# Tuning a minibinder against a bacterial dehydrogenase

A tryptophan, the only one in the target chain, sits on a strand in the binding site of this bacterial Glu/Leu/Phe/Val dehydrogenase. It shares the site with positively charged side chains, hydrophobic patches and several loops. The binder is a helical miniprotein of 77 residues. Every structure and effect described here comes from computation rather than measurement.

Target sequence: MFVLLTEEQKMVLDIFEEMKNQGHEQVIFNYDKATGLKSIVAIHDTTLGPALGGCRMWDYESTDEALQDVLRLSKGMTYKCGVSGVTYGGGKAVIMGDPKSEKSDELFQAFGSFIETLKGRFYTGTDVGTVGMDFVSAAKQTSYLVGLRQTLLSPSP

Starting binder: MNLDNFSEEDQSKIRKAIYLMKHYKKHGELSEEQFDLLEEVREYMQTNPEIFSSNEELYELIEDFMFFVIIVGLKSQ

Modelled complex:
């Protein structure tokens, strides 16, 4: 009797096979030694314009978990932008870490520096685990951010 | 969607997210009060990840809401 594998039970994450099968253009890993920042950006598509997607901060159990998330989410952004008529492609950033205990100004400045190195191929905003104050820190190092207008200022009563 | 397993505050925030997305889809804009509500709901969702992971249908709703927040942010520049 042979073992029958479902699509969800594929044994090994082969990043190039995943990129080929899902259609991703780039996956960029960044490690900042000074802060310990572990971040991944996936750029799925740039046909209509720069890649656009949020930055999720999550206490991932493994790099493979973070990678599966960033691949799935960046591809989803391509379709959401296309359906909405937005002239952006799909992208996503993830930060590996517990958002309740591992945030700092330095961490998000390092993230901003990473985004700046992408030279406008990717624009990012907040997502699950990140908030606008985190991106005030990132904005010290990059302008490739969305939704950082003074929305962090308390709503006027 | 069945929200009975969620706290009253979670249920309230989920309904507000749905309301804001439907209103924007219909009218193409939000009032200042609706922007204030958007920020309240966004911050709640972003800082309470247990809601995010507790239900597959809610997971998709929250991801749709996060996309919506991005779109609103782009158009309000």
């Amino acid at each position: 009797m042979f073992v029958l594998l479902t699509e969800e039970q594929k044994m090994v994450l082969d990043i190039f096979e995943e990129m080929k099968n899902q259609g991703h253009e780039q996956v960029i890993f960044n490690y900042d030694k000074a802060t310990g920042l572990k971040s991944i950006v996936a750029i799925h598509d740039t046909t209509l314009g720069p890649a656009l997607g949020g930055c999720r901060m999550w206490d991932y159990e493994s790099t493979d978990e973070a990678l599966q998330d960033v691949l799935r989410l960046s591809k989803g952004m391509t379709y959401k932008c296309g359906v909405s008529g937005v002239t952006y492609g799909g992208g996503k950033a993830v930060i590996m870490g517990d958002p309740k205990s591992e945030k700092s100004d330095e961490l998000f400045q390092a993230f901003g520096s990473f985004i700046e190195t992408l030279k406008g191929r990717f624009y990012t905003g907040t997502d699950v685990g990140t908030v606008g104050m985190d991106f005030v820190s990132a904005a010290k190092q990059t302008s490739y951010l969305v939704g950082l207008r003074q929305t962090l200022l308390s709503p006027s009563p | 969607m069945n929200l009975d397993n969620f706290s009253e505050e979670d249920q309230s925030k989920i309904r507000k997210a749905i309301y804001l997305m439907k209103h924007y889809k219909k009218h193409g804009e939000l009032s200042e009060e609706q922007f204030d509500l958007l920020e309240e709901v966004r911050e709640y969702m972003q800082t309470n990840p247990e809601i995010f992971s507790s239900n597959e249908e809610l997971y998709e709703l929250i991801e749709d809401f996060m996309f919506f927040v991005i779109i609103v942010g782009l158009k309000s520049q």

At the start, the binder's fourth helix supplies much of the interface. Its Glu63 forms salt bridges with target Arg56 and Arg72, its Asp64 pairs with target Lys80, and its Phe67 rests against target Met77, Lys80, Cys81 and Ser84. From the second helix, binder Arg42 and Gln46 hydrogen-bond to the target loop running from Thr126 to Val131. From the third, binder Pro49 and Phe52 lean on the tryptophan, target Trp58. Each round makes its swaps on the best design so far and is compared with it.

1. Under Met66Tyr + Gly73Arg, the interface is predicted to become far weaker. Both swaps lie in the binder's fourth helix. The methionine rests on target Asp127, whereas the tyrosine only grazes target Gly147, and the arginine finds no lasting partner. The binder shifts, and its Pro49 leaves target Trp58. Added bulk may displace the helix, though either swap could be responsible.

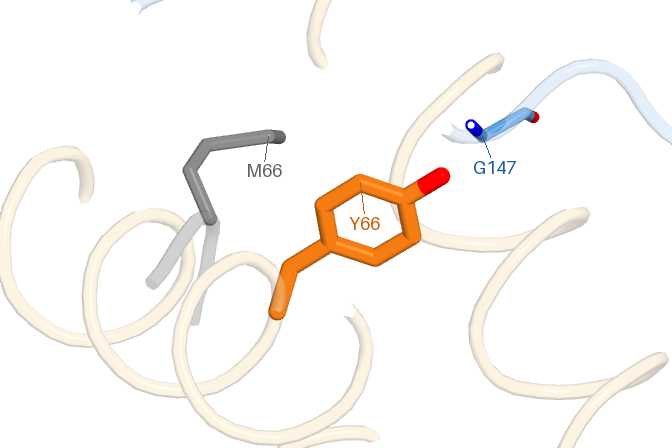
Met66Tyr near target Gly147, with the old binder laid onto the new pose, the old side chain in gray, the new one in orange and the target in blue. Dashes in these pictures mark polar contacts in a single prediction; the description keeps to bonds found in a majority of the models.

2. With Glu39Ala + Phe67Leu + Ile70Thr, the binder is expected to end up binding far worse. No reliable pose emerges, so the new contacts are unknown. Beforehand, binder Phe67 covers the patch around target Met77, and binder Ile70 meets target Leu52 and Gly53. Smaller or more polar side chains plausibly undermine this hydrophobic face.

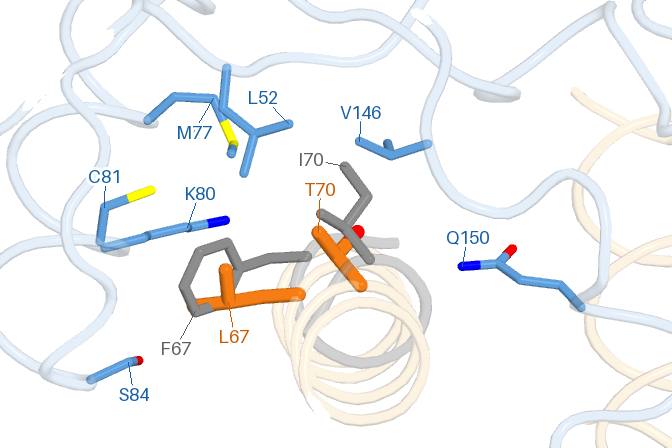
Phe67Leu and Ile70Thr, with target residues including Leu52, Met77, Lys80 and Cys81.

3. In the Glu39Ala + Thr47Asp + Met66His variant, predicted recognition of the target is poorer. The histidine keeps the contact with target Asp127 and adds Val128, while neither second-helix swap offers a steady contact. The pose moves, however, and binder Gln46 loses its hydrogen bonds to target Thr126 and Asp127, which may outweigh the gain.

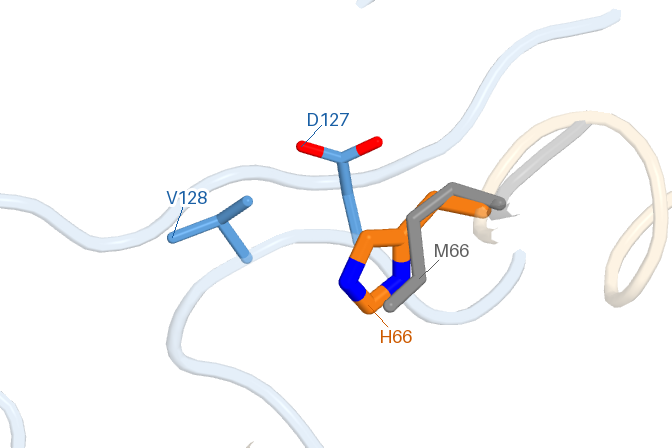
Met66His beside target Asp127 and Val128.

4. Arg42Glu + Tyr59Lys + Met66Tyr greatly improves predicted binding, and all three swaps are carried forward. Binder Tyr66 now spreads across target Thr126, Asp127 and Val128, where methionine reached only Asp127, and binder Ile70 gains target Gly125 and Val146. The other swaps look unhelpful locally: both give up hydrogen bonds, and binder Lys59 brings a positive charge near target Arg72. A broad ring lying along the loop may explain the gain, but the same tyrosine features in the loss in round 1, so its value seems to depend on the accompanying swaps.

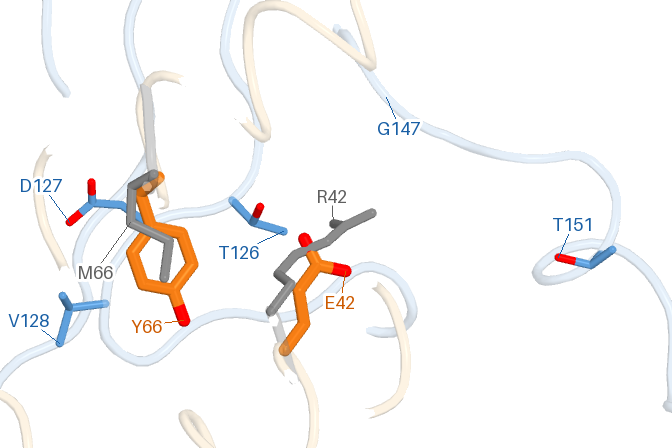
Met66Tyr and Arg42Glu, with target residues including Thr126, Asp127 and Val128.

5. Following Glu63Leu + Tyr66Leu, the modelled complex shows severely impaired binding. Leucine at binder position 63 cannot form the salt bridges to target Arg56 and Arg72. At position 66, it keeps target Asp127 but lets go of Thr126 and Val128. Charge pairing and loop coverage decline together, and both probably matter.

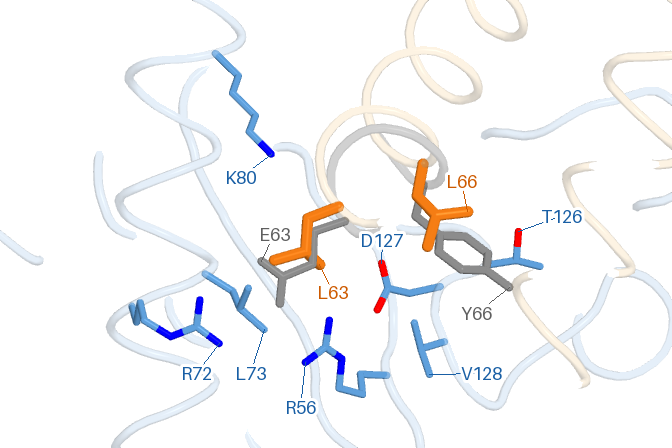
Glu63Leu and Tyr66Leu, with target Arg56, Arg72 and the loop around Asp127.

6. Under Phe35Asp + Gln46Arg + Ile62Leu, the computed interface becomes much weaker. Binder Asp35 gains a salt bridge to target Arg149, and binder Arg46 adds hydrogen bonds to target Thr126, Asp127 and Thr130. Meanwhile, binder Ile70 slips off target Gly125 and Val146. New polar contacts must compete with water, so they may not repay the lost packing.

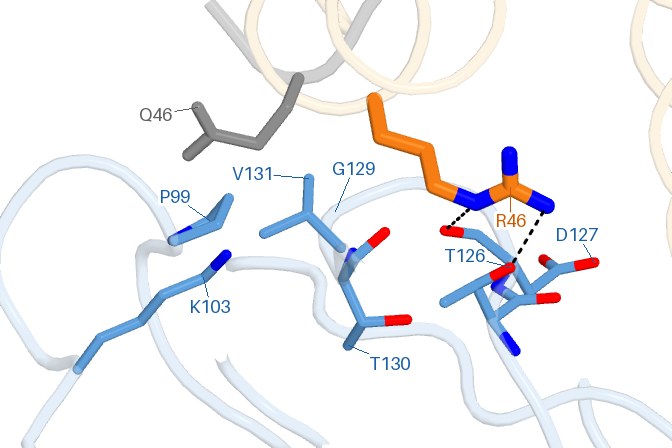
Gln46Arg, with target residues including Thr126, Asp127, Thr130 and Val131.

7. With Ser53Leu + Glu63Asp, the binder is predicted to end up binding better, making this the best design so far. In the third helix, leucine settles against target Trp58, which serine only brushed. The shorter aspartate keeps the salt bridges to target Arg56 and Arg72 and also meets Leu73. As the pose adjusts, binder Pro49 gains the tryptophan, binder Phe52 leaves it, and binder Gln46 bonds to the backbone of target Asp127 and Gly129. Either swap could account for the improvement, and both are kept.

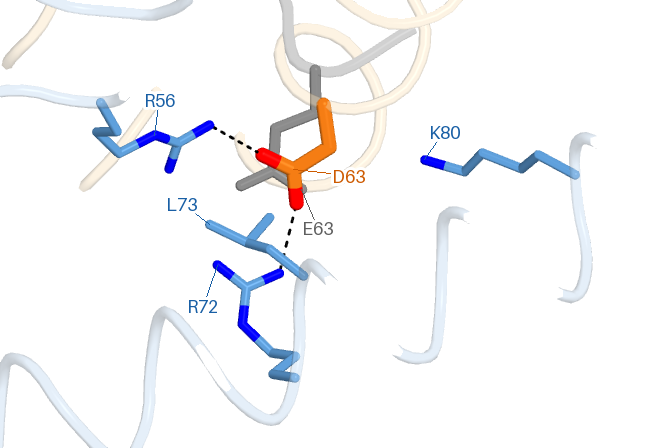
Glu63Asp among target Arg56, Arg72, Leu73 and Lys80.

8. In the Ser7Thr + Ile71Met variant, modelled recognition of the target is about the same, and neither swap is kept. Binder position 7 lies in a loop with no stable target contact. At position 71, methionine sits against target Val86 as isoleucine does, suggesting that either hydrophobic side chain will serve.

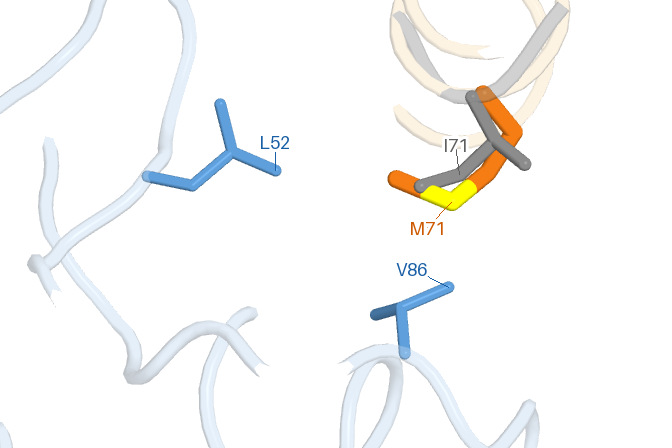
Ile71Met beside target Leu52 and Val86.

9. Phe35Leu + Gln46Asn + Asp63Met sharply weakens predicted binding. The asparagine still bonds to the target loop's backbone, and the leucine merely skims target Arg149. The methionine touches target Leu73 and Lys80 but has no charge to offer Arg56 and Arg72. As in round 5, lost salt bridges are a likely cause.

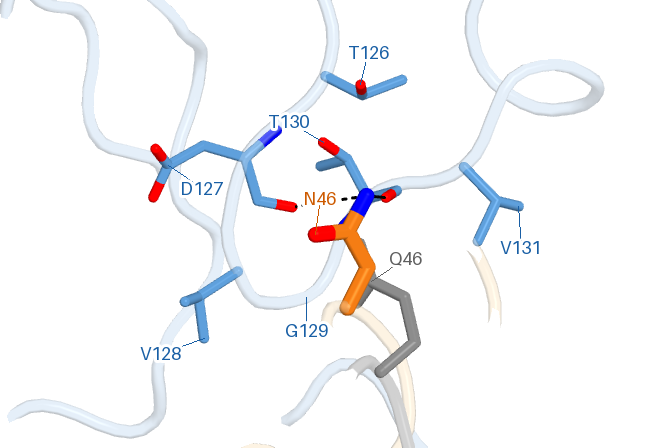
Gln46Asn at the target loop from Thr126 to Val131.

10. Following Phe35Ala + Leu53Gly + Phe67His, the complex is expected to show greatly impaired binding. Glycine removes the leucine's contact with target Trp58 and may loosen the binder's third helix. Histidine, smaller and more polar than phenylalanine, holds target Met77 and Lys80 but trades Cys81 and Ser84 for Gly76. The pose shifts too, so the blame is hard to divide.

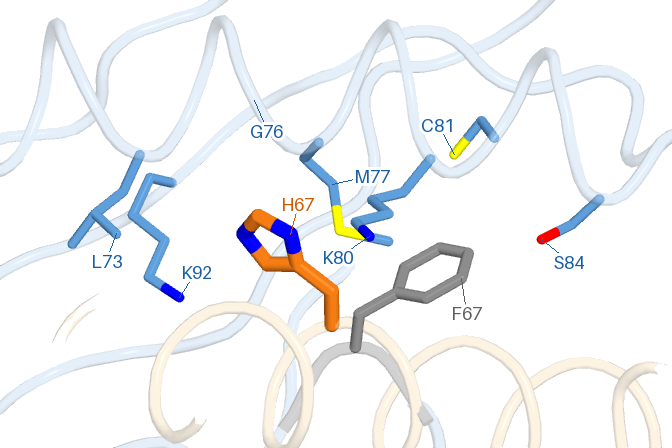
Phe67His, with target residues including Gly76, Met77, Lys80, Cys81 and Ser84.

11. Under Ile70Val + Gly73Ile + Leu74Tyr, the predicted interface becomes far weaker. Valine keeps target Leu52 but falls short of Gly125 and Val146. The other swaps add contacts: binder Ile73 presses against target Gly147 and Leu148, and binder Tyr74 hydrogen-bonds to target Tyr88. Lost reach at position 70 may be the cost, or this end of the fourth helix may have little room for bulk.

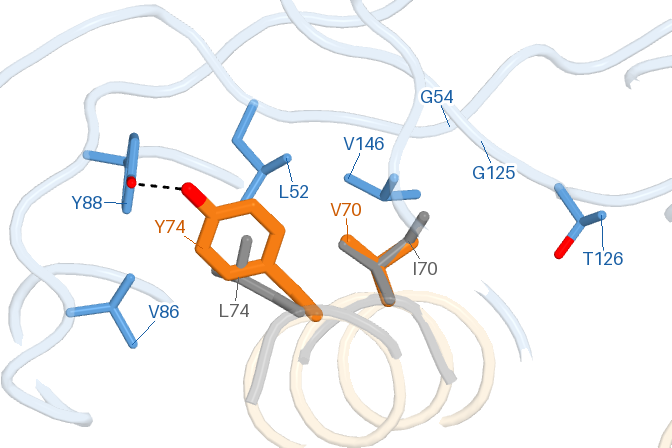
Ile70Val and Leu74Tyr, with target residues including Leu52, Tyr88, Gly125 and Val146.

12. With Glu32Gln + Gln46Leu + Phe67Asn, the binder ends up with much worse computed binding. Each swap removes something. Binder Gln32 drops the salt bridge to target Arg149, binder Leu46 has no side-chain amide to bond with the loop's backbone, and binder Asn67 loses target Cys81 and Ser84. Any of these losses could contribute.

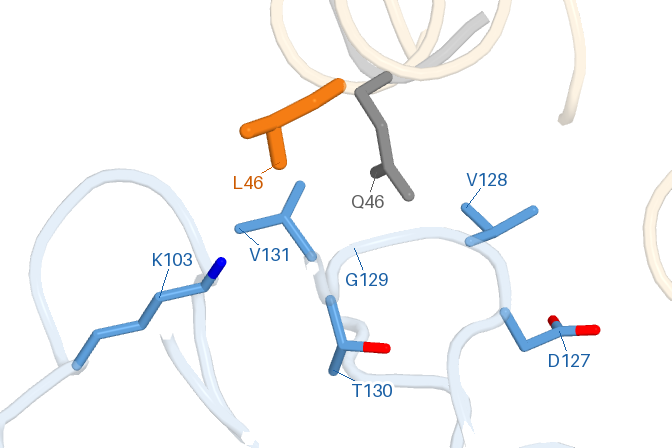
Gln46Leu, with target Lys103 and the loop from Asp127 to Val131.

13. In the Phe35Tyr + Lys59Pro + Phe67Met variant, recognition is predicted to be far poorer. Binder position 35 stays out of contact. Proline removes the like charge near target Arg72, but it lacks a backbone NH and may disturb the fourth helix. Methionine reaches target Leu73 and Gly76 in place of Cys81 and Ser84, perhaps a poor substitute for the flat ring.

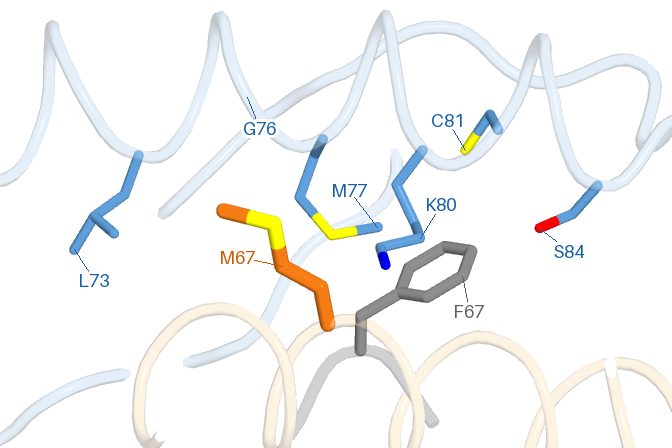
Phe67Met among target Leu73, Gly76, Met77, Lys80, Cys81 and Ser84.

14. Asp63Leu + Tyr66Phe + Gln77Asn greatly weakens modelled binding. Leucine retains target Leu73 but forfeits the salt bridges to the arginines. Phenylalanine, lacking the tyrosine's hydroxyl, keeps target Asp127 and Val128 but loses Thr126. The binder's terminal residue gives up only glancing contacts, so the other two swaps are the likelier causes.

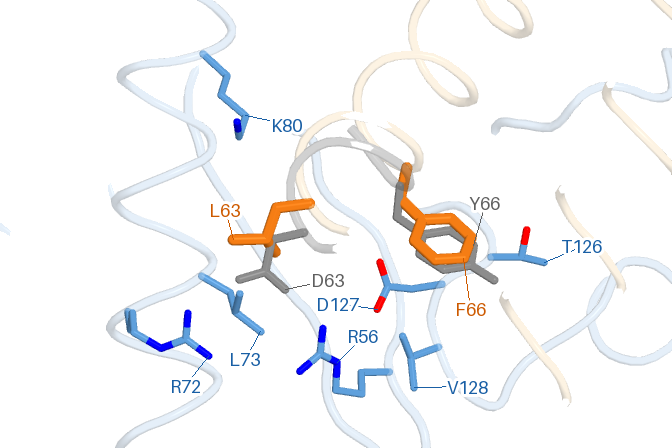
Asp63Leu and Tyr66Phe, with target residues including Arg56, Arg72, Thr126 and Val128.

15. Following Gln46Ser + Glu50Met + Gly73Pro, the complex shows heavily impaired binding in the prediction. The short serine still bonds to target Gly129 and Thr130 but misses Asp127 and Val131. Methionine lies against target Trp58, as glutamate does. Proline makes fuller contact with target Gly147 and Leu148, yet may strain the binder's fourth helix.

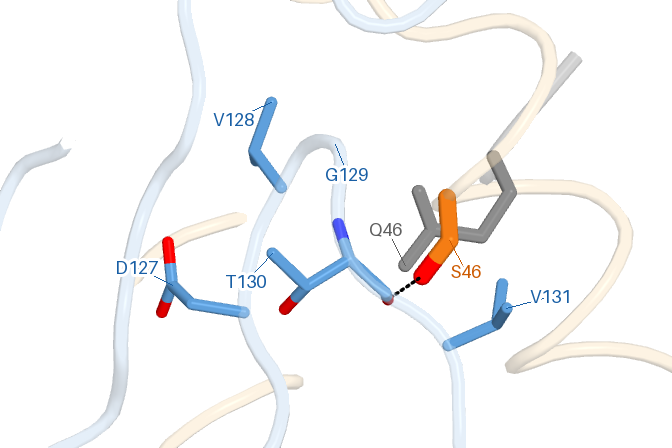
Gln46Ser at the target loop from Asp127 to Val131.

16. With Phe35Leu + Glu50Leu + Asp63Val, the binder is expected to end up binding far worse. Binder Leu35 only brushes target Arg149, and binder Leu50 preserves the contact with target Trp58. The valine, however, abandons target Arg56 and Arg72 and scarcely reaches Leu73 and Lys80. With little else lost, the missing negative charge is the most plausible explanation.

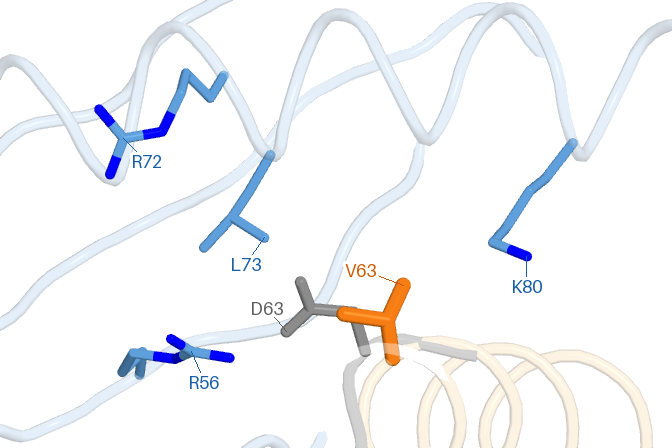
Asp63Val among target Arg56, Arg72, Leu73 and Lys80.

17. In the Phe35Val + Glu39Lys variant, predicted recognition is essentially intact, and the best design so far stays as it is. Neither second-helix position holds a steady target contact before or after, which probably explains why even a charge reversal is tolerated.

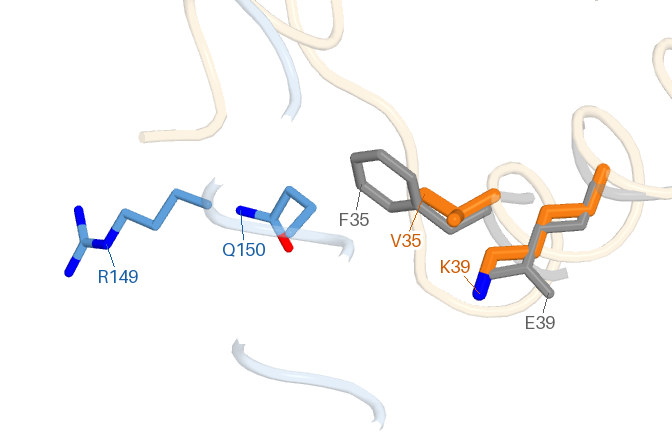
Glu39Lys and Phe35Val, with target Arg149 and Gln150.

The best design overall carries Arg42Glu + Ser53Leu + Tyr59Lys + Glu63Asp + Met66Tyr, from rounds 4 and 7, and is predicted to bind far better than the start, with a confidently modelled interface.

Final binder: MNLDNFSEEDQSKIRKAIYLMKHYKKHGELSEEQFDLLEEVEEYMQTNPEIFLSNEELKELIDDFYFFVIIVGLKSQ

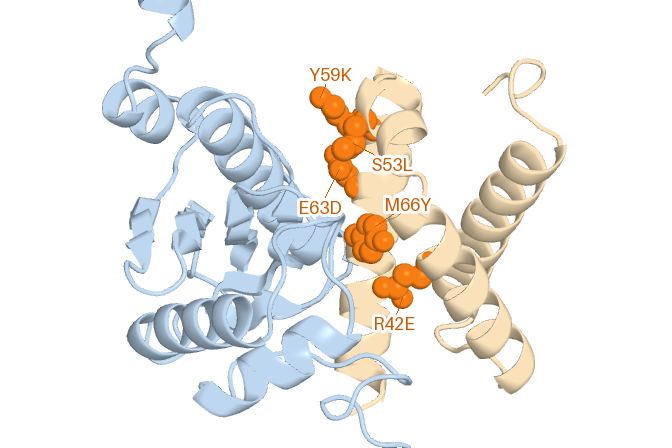
The whole final complex, with the target in pale blue, the binder in pale orange and the side chains that differ from the start as orange spheres.

What does this target want from a binder? Because the swaps come in groups, each preference is an inference. The predictions favor an acidic side chain at binder position 63, facing target Arg56 and Arg72, with aspartate in the best design. They also favor tyrosine at binder position 66 along target Thr126 to Val128, phenylalanine at 67 reaching target Cys81 and Ser84, and isoleucine at 70 spanning target Leu52, Gly125 and Val146. Binder position 71 accepts isoleucine or methionine, and binder Leu74 extends this hydrophobic face.

Around that core, the favored design uses its Gln46 to bond with the target loop's backbone and its Pro49, Glu50 and Leu53 to cover target Trp58. Binder Glu32 and Asp64 pair with target Arg149 and Lys80, respectively, while binder positions 7, 35 and 39 show room for change.

The predictions argue against making binder position 63 hydrophobic, replacing binder Gln46 or Phe67, shrinking position 70, or putting a bulky residue or proline at 73. They favor keeping the central charge pairs and close packing intact over adding contacts at the rim.